# Antibody Fv variants against a Bacteroidota thioesterase domain-containing protein

Target, a thioesterase domain-containing protein (residues unprefixed): MKNHFKKLEEMYLKANINSIVFDSSTILIKEGEAKISLNVSEKYFHALGAIHGCVYFKLLDDAAYFSVSSIVKDYFILTTSFQINILKPVKRGQIHAIGKVKFSSKNLFTAQSSLFNEQGVEVAFGTGNFVLSKSELTKNIGY

Starting Fv (H: for heavy, L: for light, each numbered sequentially): VH: QVQLQQPGAEVVKPGASVRLSCKASGYVFTYFEINWVKQRPGQGLEWIGNIVPKYGTTNHNEKFKSKATLTADTSSSTAYMQLSSLTSDDSAVYYCARGLGLYDFLGYWGQGTTLTVSS VL: DVQMTQSPASLSVSVGETVTITCRASENLLKNLAWYQQKQGKSPQLLVYAISRLAAGVPSRFSGSGSGTQYSLKINSLQSEDFGSYYCQHETADSVTFGSGTKLEIK

This is the structural model for those sequences.
Amino acid sequence: MKNHFKKLEEMYLKANINSIVFDSSTILIKEGEAKISLNVSEKYFHALGAIHGCVYFKLLDDAAYFSVSSIVKDYFILTTSFQINILKPVKRGQIHAIGKVKFSSKNLFTAQSSLFNEQGVEVAFGTGNFVLSKSELTKNIGY
Amino acid sequence: QVQLQQPGAEVVKPGASVRLSCKASGYVFTYFEINWVKQRPGQGLEWIGNIVPKYGTTNHNEKFKSKATLTADTSSSTAYMQLSSLTSDDSAVYYCARGLGLYDFLGYWGQGTTLTVSS
Amino acid sequence: DVQMTQSPASLSVSVGETVTITCRASENLLKNLAWYQQKQGKSPQLLVYAISRLAAGVPSRFSGSGSGTQYSLKINSLQSEDFGSYYCQHETADSVTFGSGTKLEIK
Repeated sequence: MKNHFKKLEEMYLKANINSIVFDSSTILIKEGEAKISLNVSEKYFHALGAIHGCVYFKLLDDAAYFSVSSIVKDYFILTTSFQINILKPVKRGQIHAIGKVKFSSKNLFTAQSSLFNEQGVEVAFGTGNFVLSKSELTKNIGY
Repeated sequence: QVQLQQPGAEVVKPGASVRLSCKASGYVFTYFEINWVKQRPGQGLEWIGNIVPKYGTTNHNEKFKSKATLTADTSSSTAYMQLSSLTSDDSAVYYCARGLGLYDFLGYWGQGTTLTVSS
Repeated sequence: DVQMTQSPASLSVSVGETVTITCRASENLLKNLAWYQQKQGKSPQLLVYAISRLAAGVPSRFSGSGSGTQYSLKINSLQSEDFGSYYCQHETADSVTFGSGTKLEIK
């Protein structure tokens, strides 16, 4: 279990989107839970000077996804749907997502996630559904 | 402005218990972990454990699991650490600290409570 | 359990010199490594988090680096206010570990 969590953390951090685009990201995984942080940067802003909706989705989906992946050995899972609710704009500071598994079966999973600003205020939340895939977790993808 | 307020000193007798407090202000207390750190005179930092105030869930350094009990009162935004069966080895400064966010990169520290266990 | 050893344990240096403090870990820490400064009689203060990110208000003469099991804190052009003790720190989802500490004294 510990080895799996650290391999998932390494895979996350090595993926180009996280190492190049969301390069301030950190991740901590334990059984059924993932925490992700990101430093807000103007490169993430929409025209009105706050983080773009895609940033909320990215962090919420990733935290929920890896909470499920923490309990699924050997195989990738796939997001099949994810619903978000954006509550407040974010313009600065560090933001934090936490994802937790809510339901698991052989092939189907549901997880919820919340996103918080530096002040501890929930700025968005979401619920995702995931399915088991046949693609294996391997060192080739950073696992 | 995030602030963690601790009493400056406590003097207690061996064998007693003490409850140390950490009052938080300037942020939403409920989801950010409060960490407790021990430092004996002239020595380094030892992590005791943490608590998520909303859920009351805790993690402990195994060394302190039977020594320290962590609680939080969300209505007063105050975290507590009770230390039991005190000995002279428990004489130290005890800090509370909060991470930059949900993680324990400890960006905010109380001023520390100096605990003296003396007959 | 992650074990972290700092070197040197103490160091006497002059203002204006460059100092490097190292932290060795028993396993790969990924990004989960921070550095703290503690001046005598004061609370610790976060200097660097996530290996190389400076905390708010920290002068640019401080820098962090490293990967795998070895990490460094560098202080360029040491100032008199920089003396004190320095600690590395690692965290997992359920634990926090501090390094053994390095005492930096002004010669």

All structures and binding changes here were predicted by computation, not observed.

## H:G101L and L:Y49W

For the H:G101L and L:Y49W variant, the predicted strength of binding shrank relative to the starting design. In CDR-H3, H:G101 had only grazed Q94 and H96, whereas leucine rested against Q94. In the framework, tryptophan replaced the hydrogen bond from L:Y49 to N39 with packing against N39 and Q94. Added bulk may have suited these polar strand residues poorly, but the mutations' effects could not be separated. Neither was kept.

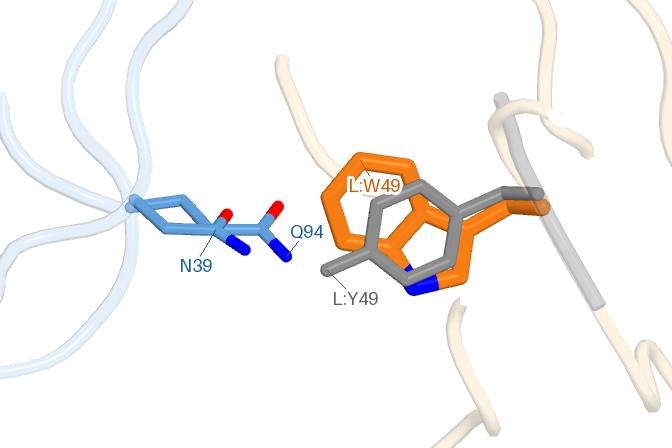
L:Y49W beside N39 and Q94, with the old side chain gray, the new one orange and target residues blue. Here and below, any dashes link polar atoms that lie close in one sampled model; the description keeps to bonds found in a majority of the models.

## L:L30A

Predicted affinity following L:L30A turned out far lower. This CDR-L1 leucine had lain against E9, E10 and L13 on a target helix. With alanine, the complex could not be modelled reliably, so no new contacts could be read. A methyl group was probably too short to reach across the helix surface. The starting design remained the current lead.

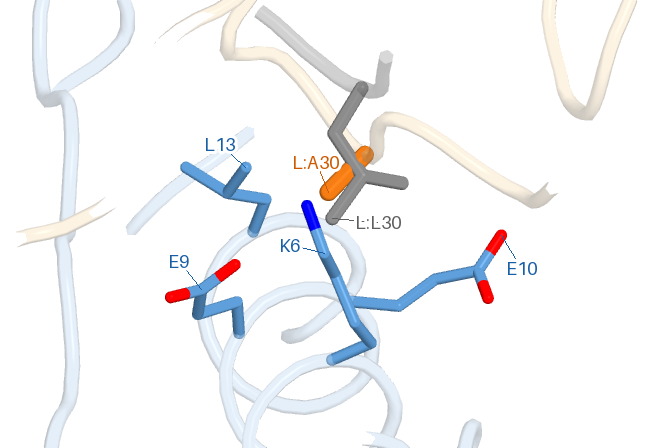
L:L30A with target residues K6, E9, E10 and L13.

## L:K31M

L:K31M likely made the Fv a far looser binder than the current lead. The CDR-L1 lysine had leaned on L13 while hydrogen-bonding to the loop backbone at D23 and S25. The methionine variant had no dependable docked structure. Methionine keeps a long, flexible chain but lacks the charged amino group, suggesting that those backbone bonds mattered. Lysine stayed.

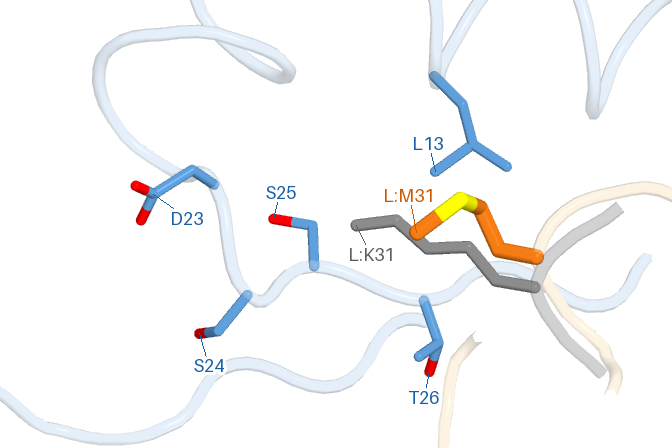
L:K31M with L13 and target residues D23 to T26.

## L:L30I

L:L30I was flagged as probably far looser than the current lead. Leucine's fit against E9, E10 and L13 again gave way to an uncertain binding position. Isoleucine matches leucine in size and hydrophobicity but branches nearer the backbone, so shape appeared to matter here. The mutation was dropped.

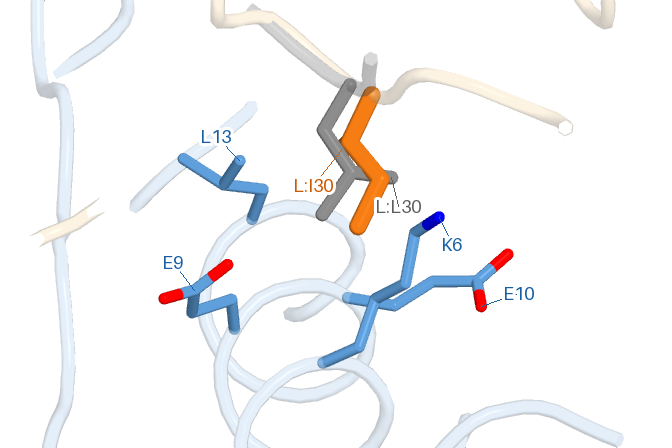
L:L30I with target residues K6, E9, E10 and L13.

## H:L100V and L:T92S

The H:L100V and L:T92S changes together seemed to hurt predicted binding. In CDR-H3, leucine had brushed Q94 and H96, and valine brushed Q94 and E118. In CDR-L3, threonine and serine both made only marginal contact with the target's L28. Such faint contacts did not explain the loss, and neither mutation was carried forward.

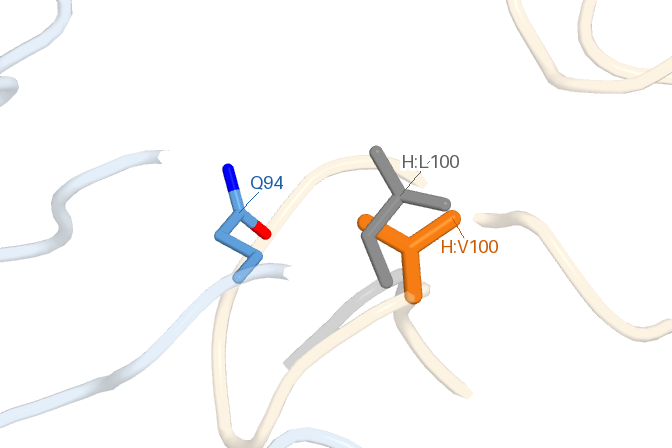
H:L100V near target residue Q94.

## H:Y31T and L:N32H

On this prediction, H:Y31T with L:N32H made binding much stronger, and the variant became the current lead. In CDR-H1, tyrosine had rested on F116. The smaller threonine kept that contact, reached G120 and hydrogen-bonded to its backbone. In CDR-L1, asparagine had only skimmed E9, I27 and L28, whereas histidine bonded to the I27 backbone and lay against L28.

Elsewhere, H:V28 reached V121, and H:Y103 exchanged its hydrogen bond to the I36 backbone for bonds to T26 and the S37 backbone. Both new side chains combined packing with a bond to exposed backbone, a plausible source of the gain, though neither was tested alone.

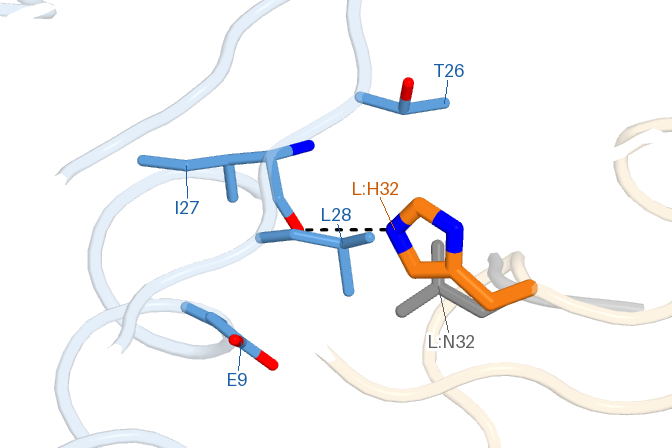
L:N32H with target residues E9, T26, I27 and L28.

## H:D104N

For the H:D104N variant, the computed strength of binding grew, making it the current lead. Neither aspartate nor asparagine at this CDR-H3 position contacted the target consistently. Meanwhile, L:K31 lost its hold on L13 and the S25 backbone, and L:R53 its packing against S24, so contacts did not account for the improvement. Removing a negative charge may have helped indirectly, through electrostatics or loop conformation.

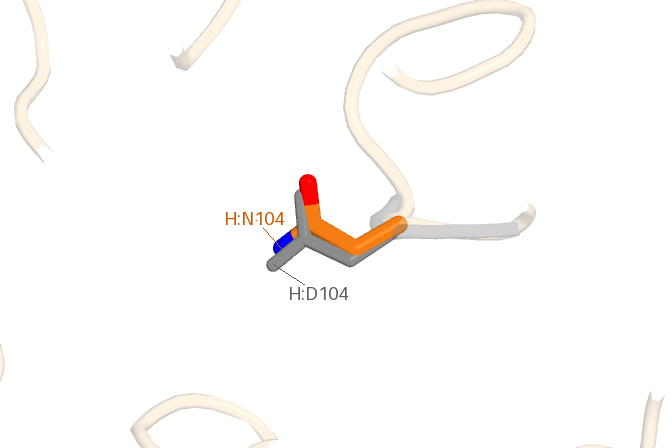
H:D104N, with no target residue close enough to be drawn.

## H:E33K and L:R53P

Predicted affinity following H:E33K and L:R53P turned out far lower. In CDR-H1, H:E33 had formed a salt bridge with K35, and lysine instead put a positive charge beside it. In CDR-L2, proline gave up the arginine's faint contacts with S24 and N39. Among other shifts, H:L102 lost A97 and L:E91 lost L28. Charge repulsion was the most obvious explanation, although proline could also have distorted its loop. Both mutations were discarded.

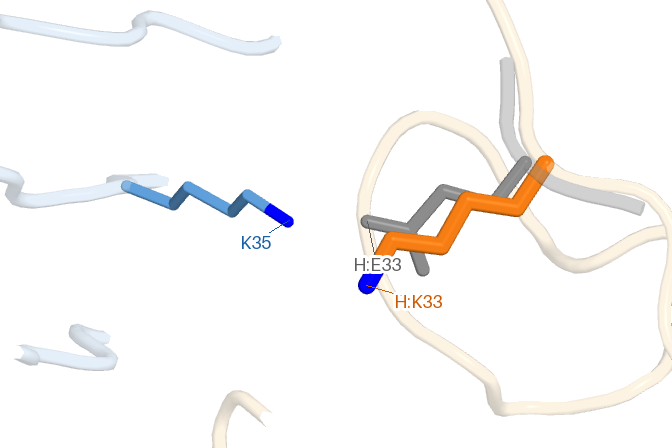
H:E33K beside target residue K35.

## L:L30N and L:Y49W

L:L30N with L:Y49W likely made the Fv neither tighter nor looser than the current lead, which was retained. Leucine had been touching K6, E10 and L13. Asparagine hydrogen-bonded to E9 and the K6 backbone while fitting against E9 and L13. Tryptophan settled against Q94, where tyrosine had only grazed N39 and Q94, and L:K31 lost its bond to the D23 backbone.

Asparagine branches at the same carbon as leucine, unlike isoleucine, and reaches farther than alanine. That shape, helped by polar bonds, may explain its tolerance. However, the background had changed since those earlier variants, and the two mutations could have offset each other.

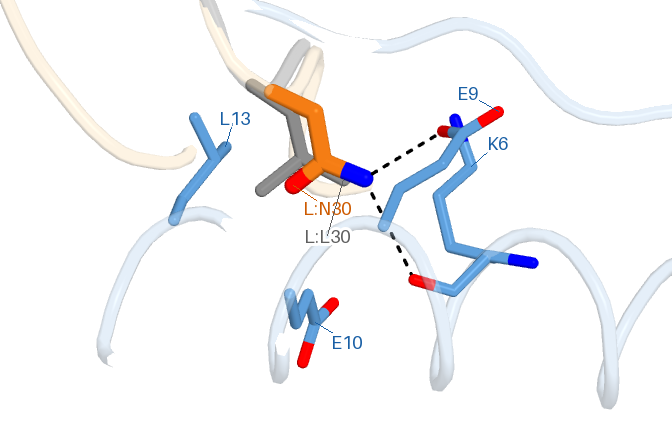
L:L30N with target residues K6, E9, E10 and L13.

## H:V28Y and H:L102S

The H:V28Y and H:L102S pair was flagged as probably far looser than the current lead and was dropped. In CDR-H1, tyrosine preserved valine's backbone-to-backbone bond with Q119 and its contact with G120, but lost V121. In CDR-H3, H:L102 had covered H96, A97 and I98 and bonded to K35 through its backbone; serine merely touched K35 and H96. H:T31 also lost its packing against G120, and L:L30 traded L13 for E9. Reduced nonpolar coverage at either mutated site could have been responsible.

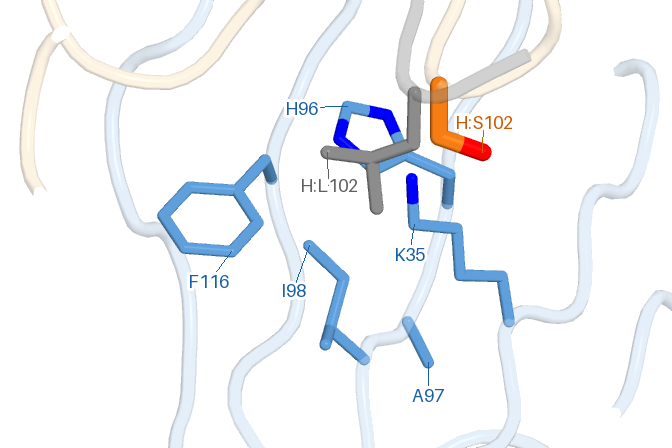
H:L102S with target residues K35, H96, A97, I98 and F116.

## H:L102Q and H:Y103F

The H:L102Q and H:Y103F changes together seemed to hurt predicted binding, and the pair was not kept. Glutamine retained the backbone bond to K35, added one to H96 and still touched H96 and I98, but lost A97. Next to it in CDR-H3, tyrosine had spanned T26 to L28 and K35 to S37, hydrogen-bonding to T26 and to the backbone of both strands. Phenylalanine lost those bonds and the S37 contact while keeping the remaining packing. This variant alone could not show which mutation was costly.

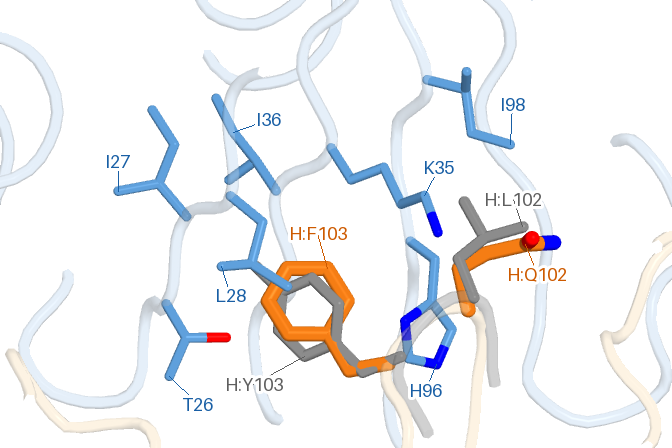
H:Y103F and H:L102Q with target residues T26 to L28, K35, I36, H96 and I98.

## H:Y103F

On this prediction, H:Y103F alone made binding stronger, and it became the current lead. The ring covered the same stretches as tyrosine, T26 to L28 and K35 to S37, without the hydrogen bonds. H:L100 gained Q94 and L:K31 recovered L13 and the S25 backbone, while H:L102 lost A97 and L:L30 lost L13.

The hydroxyl's bonds may not have repaid the cost of removing it from water. The result also implicated H:L102Q in the previous loss, perhaps because a polar amide suited the surface around I98 less well than leucine.

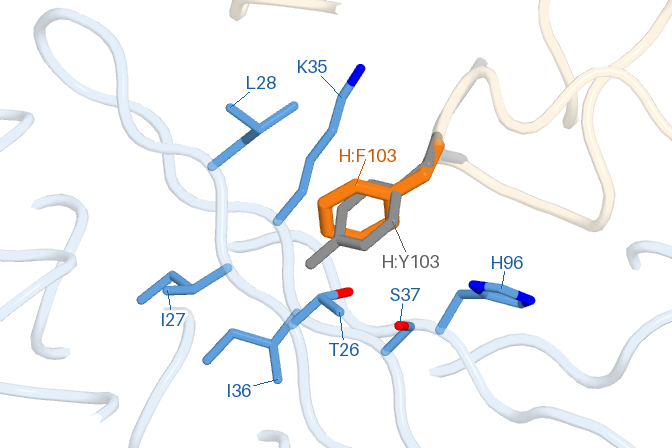
H:Y103F with target residues T26 to L28, K35 to S37 and H96.

## H:V28I

For the H:V28I variant, the predicted strength of binding persisted at about the same level. Like valine, isoleucine bonded backbone-to-backbone with Q119 and rested against G120 and V121. Its extra carbon found no new partner on this loop, so the similar result was unsurprising. Valine stayed.

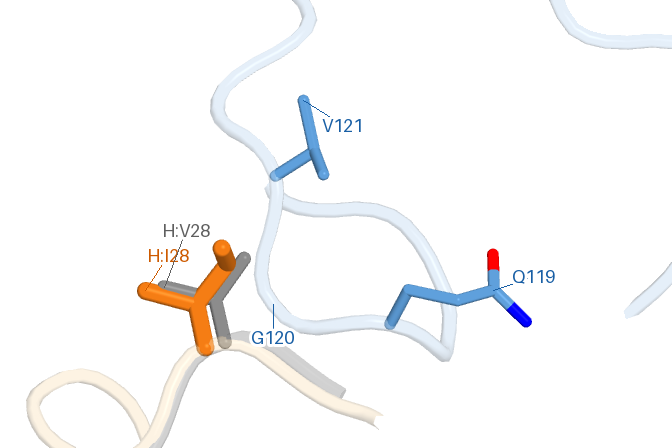
H:V28I with target residues Q119, G120 and V121.

## H:F32Y

Predicted affinity following H:F32Y turned out essentially unchanged. The CDR-H1 phenylalanine had lain against E118 and G120. Tyrosine kept G120 and bonded to the N117 backbone but lost the E118 packing, while H:L102 gained packing against K35. These exchanges may have roughly cancelled, and the current lead was retained.

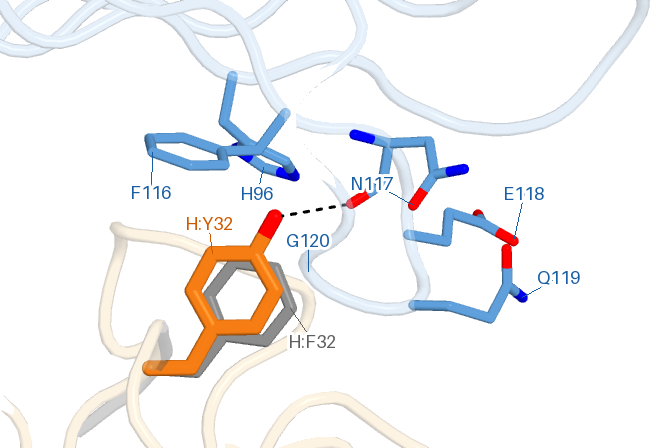
H:F32Y with target residues H96 and F116 to G120.

## The final design

The best design carried H:Y31T, H:Y103F, H:D104N and L:N32H. It had a confidently modelled interface and was predicted to bind far better than the starting Fv.

Final sequence: VH: QVQLQQPGAEVVKPGASVRLSCKASGYVFTTFEINWVKQRPGQGLEWIGNIVPKYGTTNHNEKFKSKATLTADTSSSTAYMQLSSLTSDDSAVYYCARGLGLFNFLGYWGQGTTLTVSS VL: DVQMTQSPASLSVSVGETVTITCRASENLLKHLAWYQQKQGKSPQLLVYAISRLAAGVPSRFSGSGSGTQYSLKINSLQSEDFGSYYCQHETADSVTFGSGTKLEIK

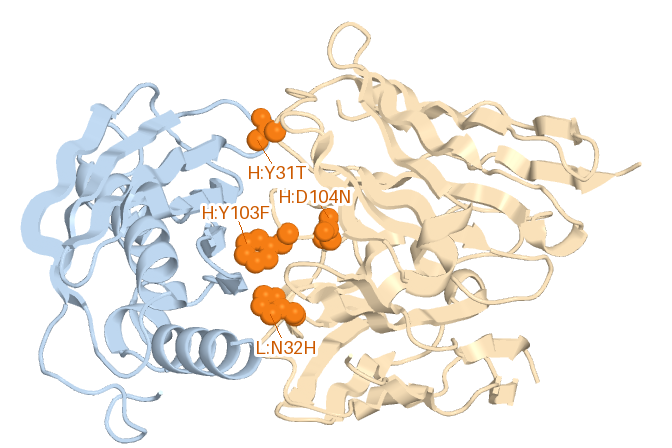
The final complex, with the target pale blue, the binder pale orange and side chains that differ from the start as orange spheres.

## What the target wanted from a binder

Across the strands, the predictions favored nonpolar CDR-H3 side chains: phenylalanine at H:103 over T26 to L28 and K35 to S37, and leucine at H:102 against H96 and I98. They also favored an acidic H:33 opposite K35, and asparagine over aspartate at H:104 despite its lack of steady contact.

Exposed target backbone appeared to reward well-placed donors: lysine at L:31 for D23 and S25 and, as a jointly tested pair, histidine at L:32 for I27 and threonine at H:31 for G120. The loop from E118 to V121 accepted valine or isoleucine at H:28 and phenylalanine or tyrosine at H:32. The helix accepted leucine at L:30, or asparagine when accompanied by L:Y49W.

The predictions argued most directly against alanine or isoleucine at L:30 and methionine at L:31. Paired mutations also counselled against a positive charge facing K35 and a small or polar residue at H:102. Extra hydrogen bonds did not by themselves ensure better predicted binding, so the fit of each side chain deserved equal attention.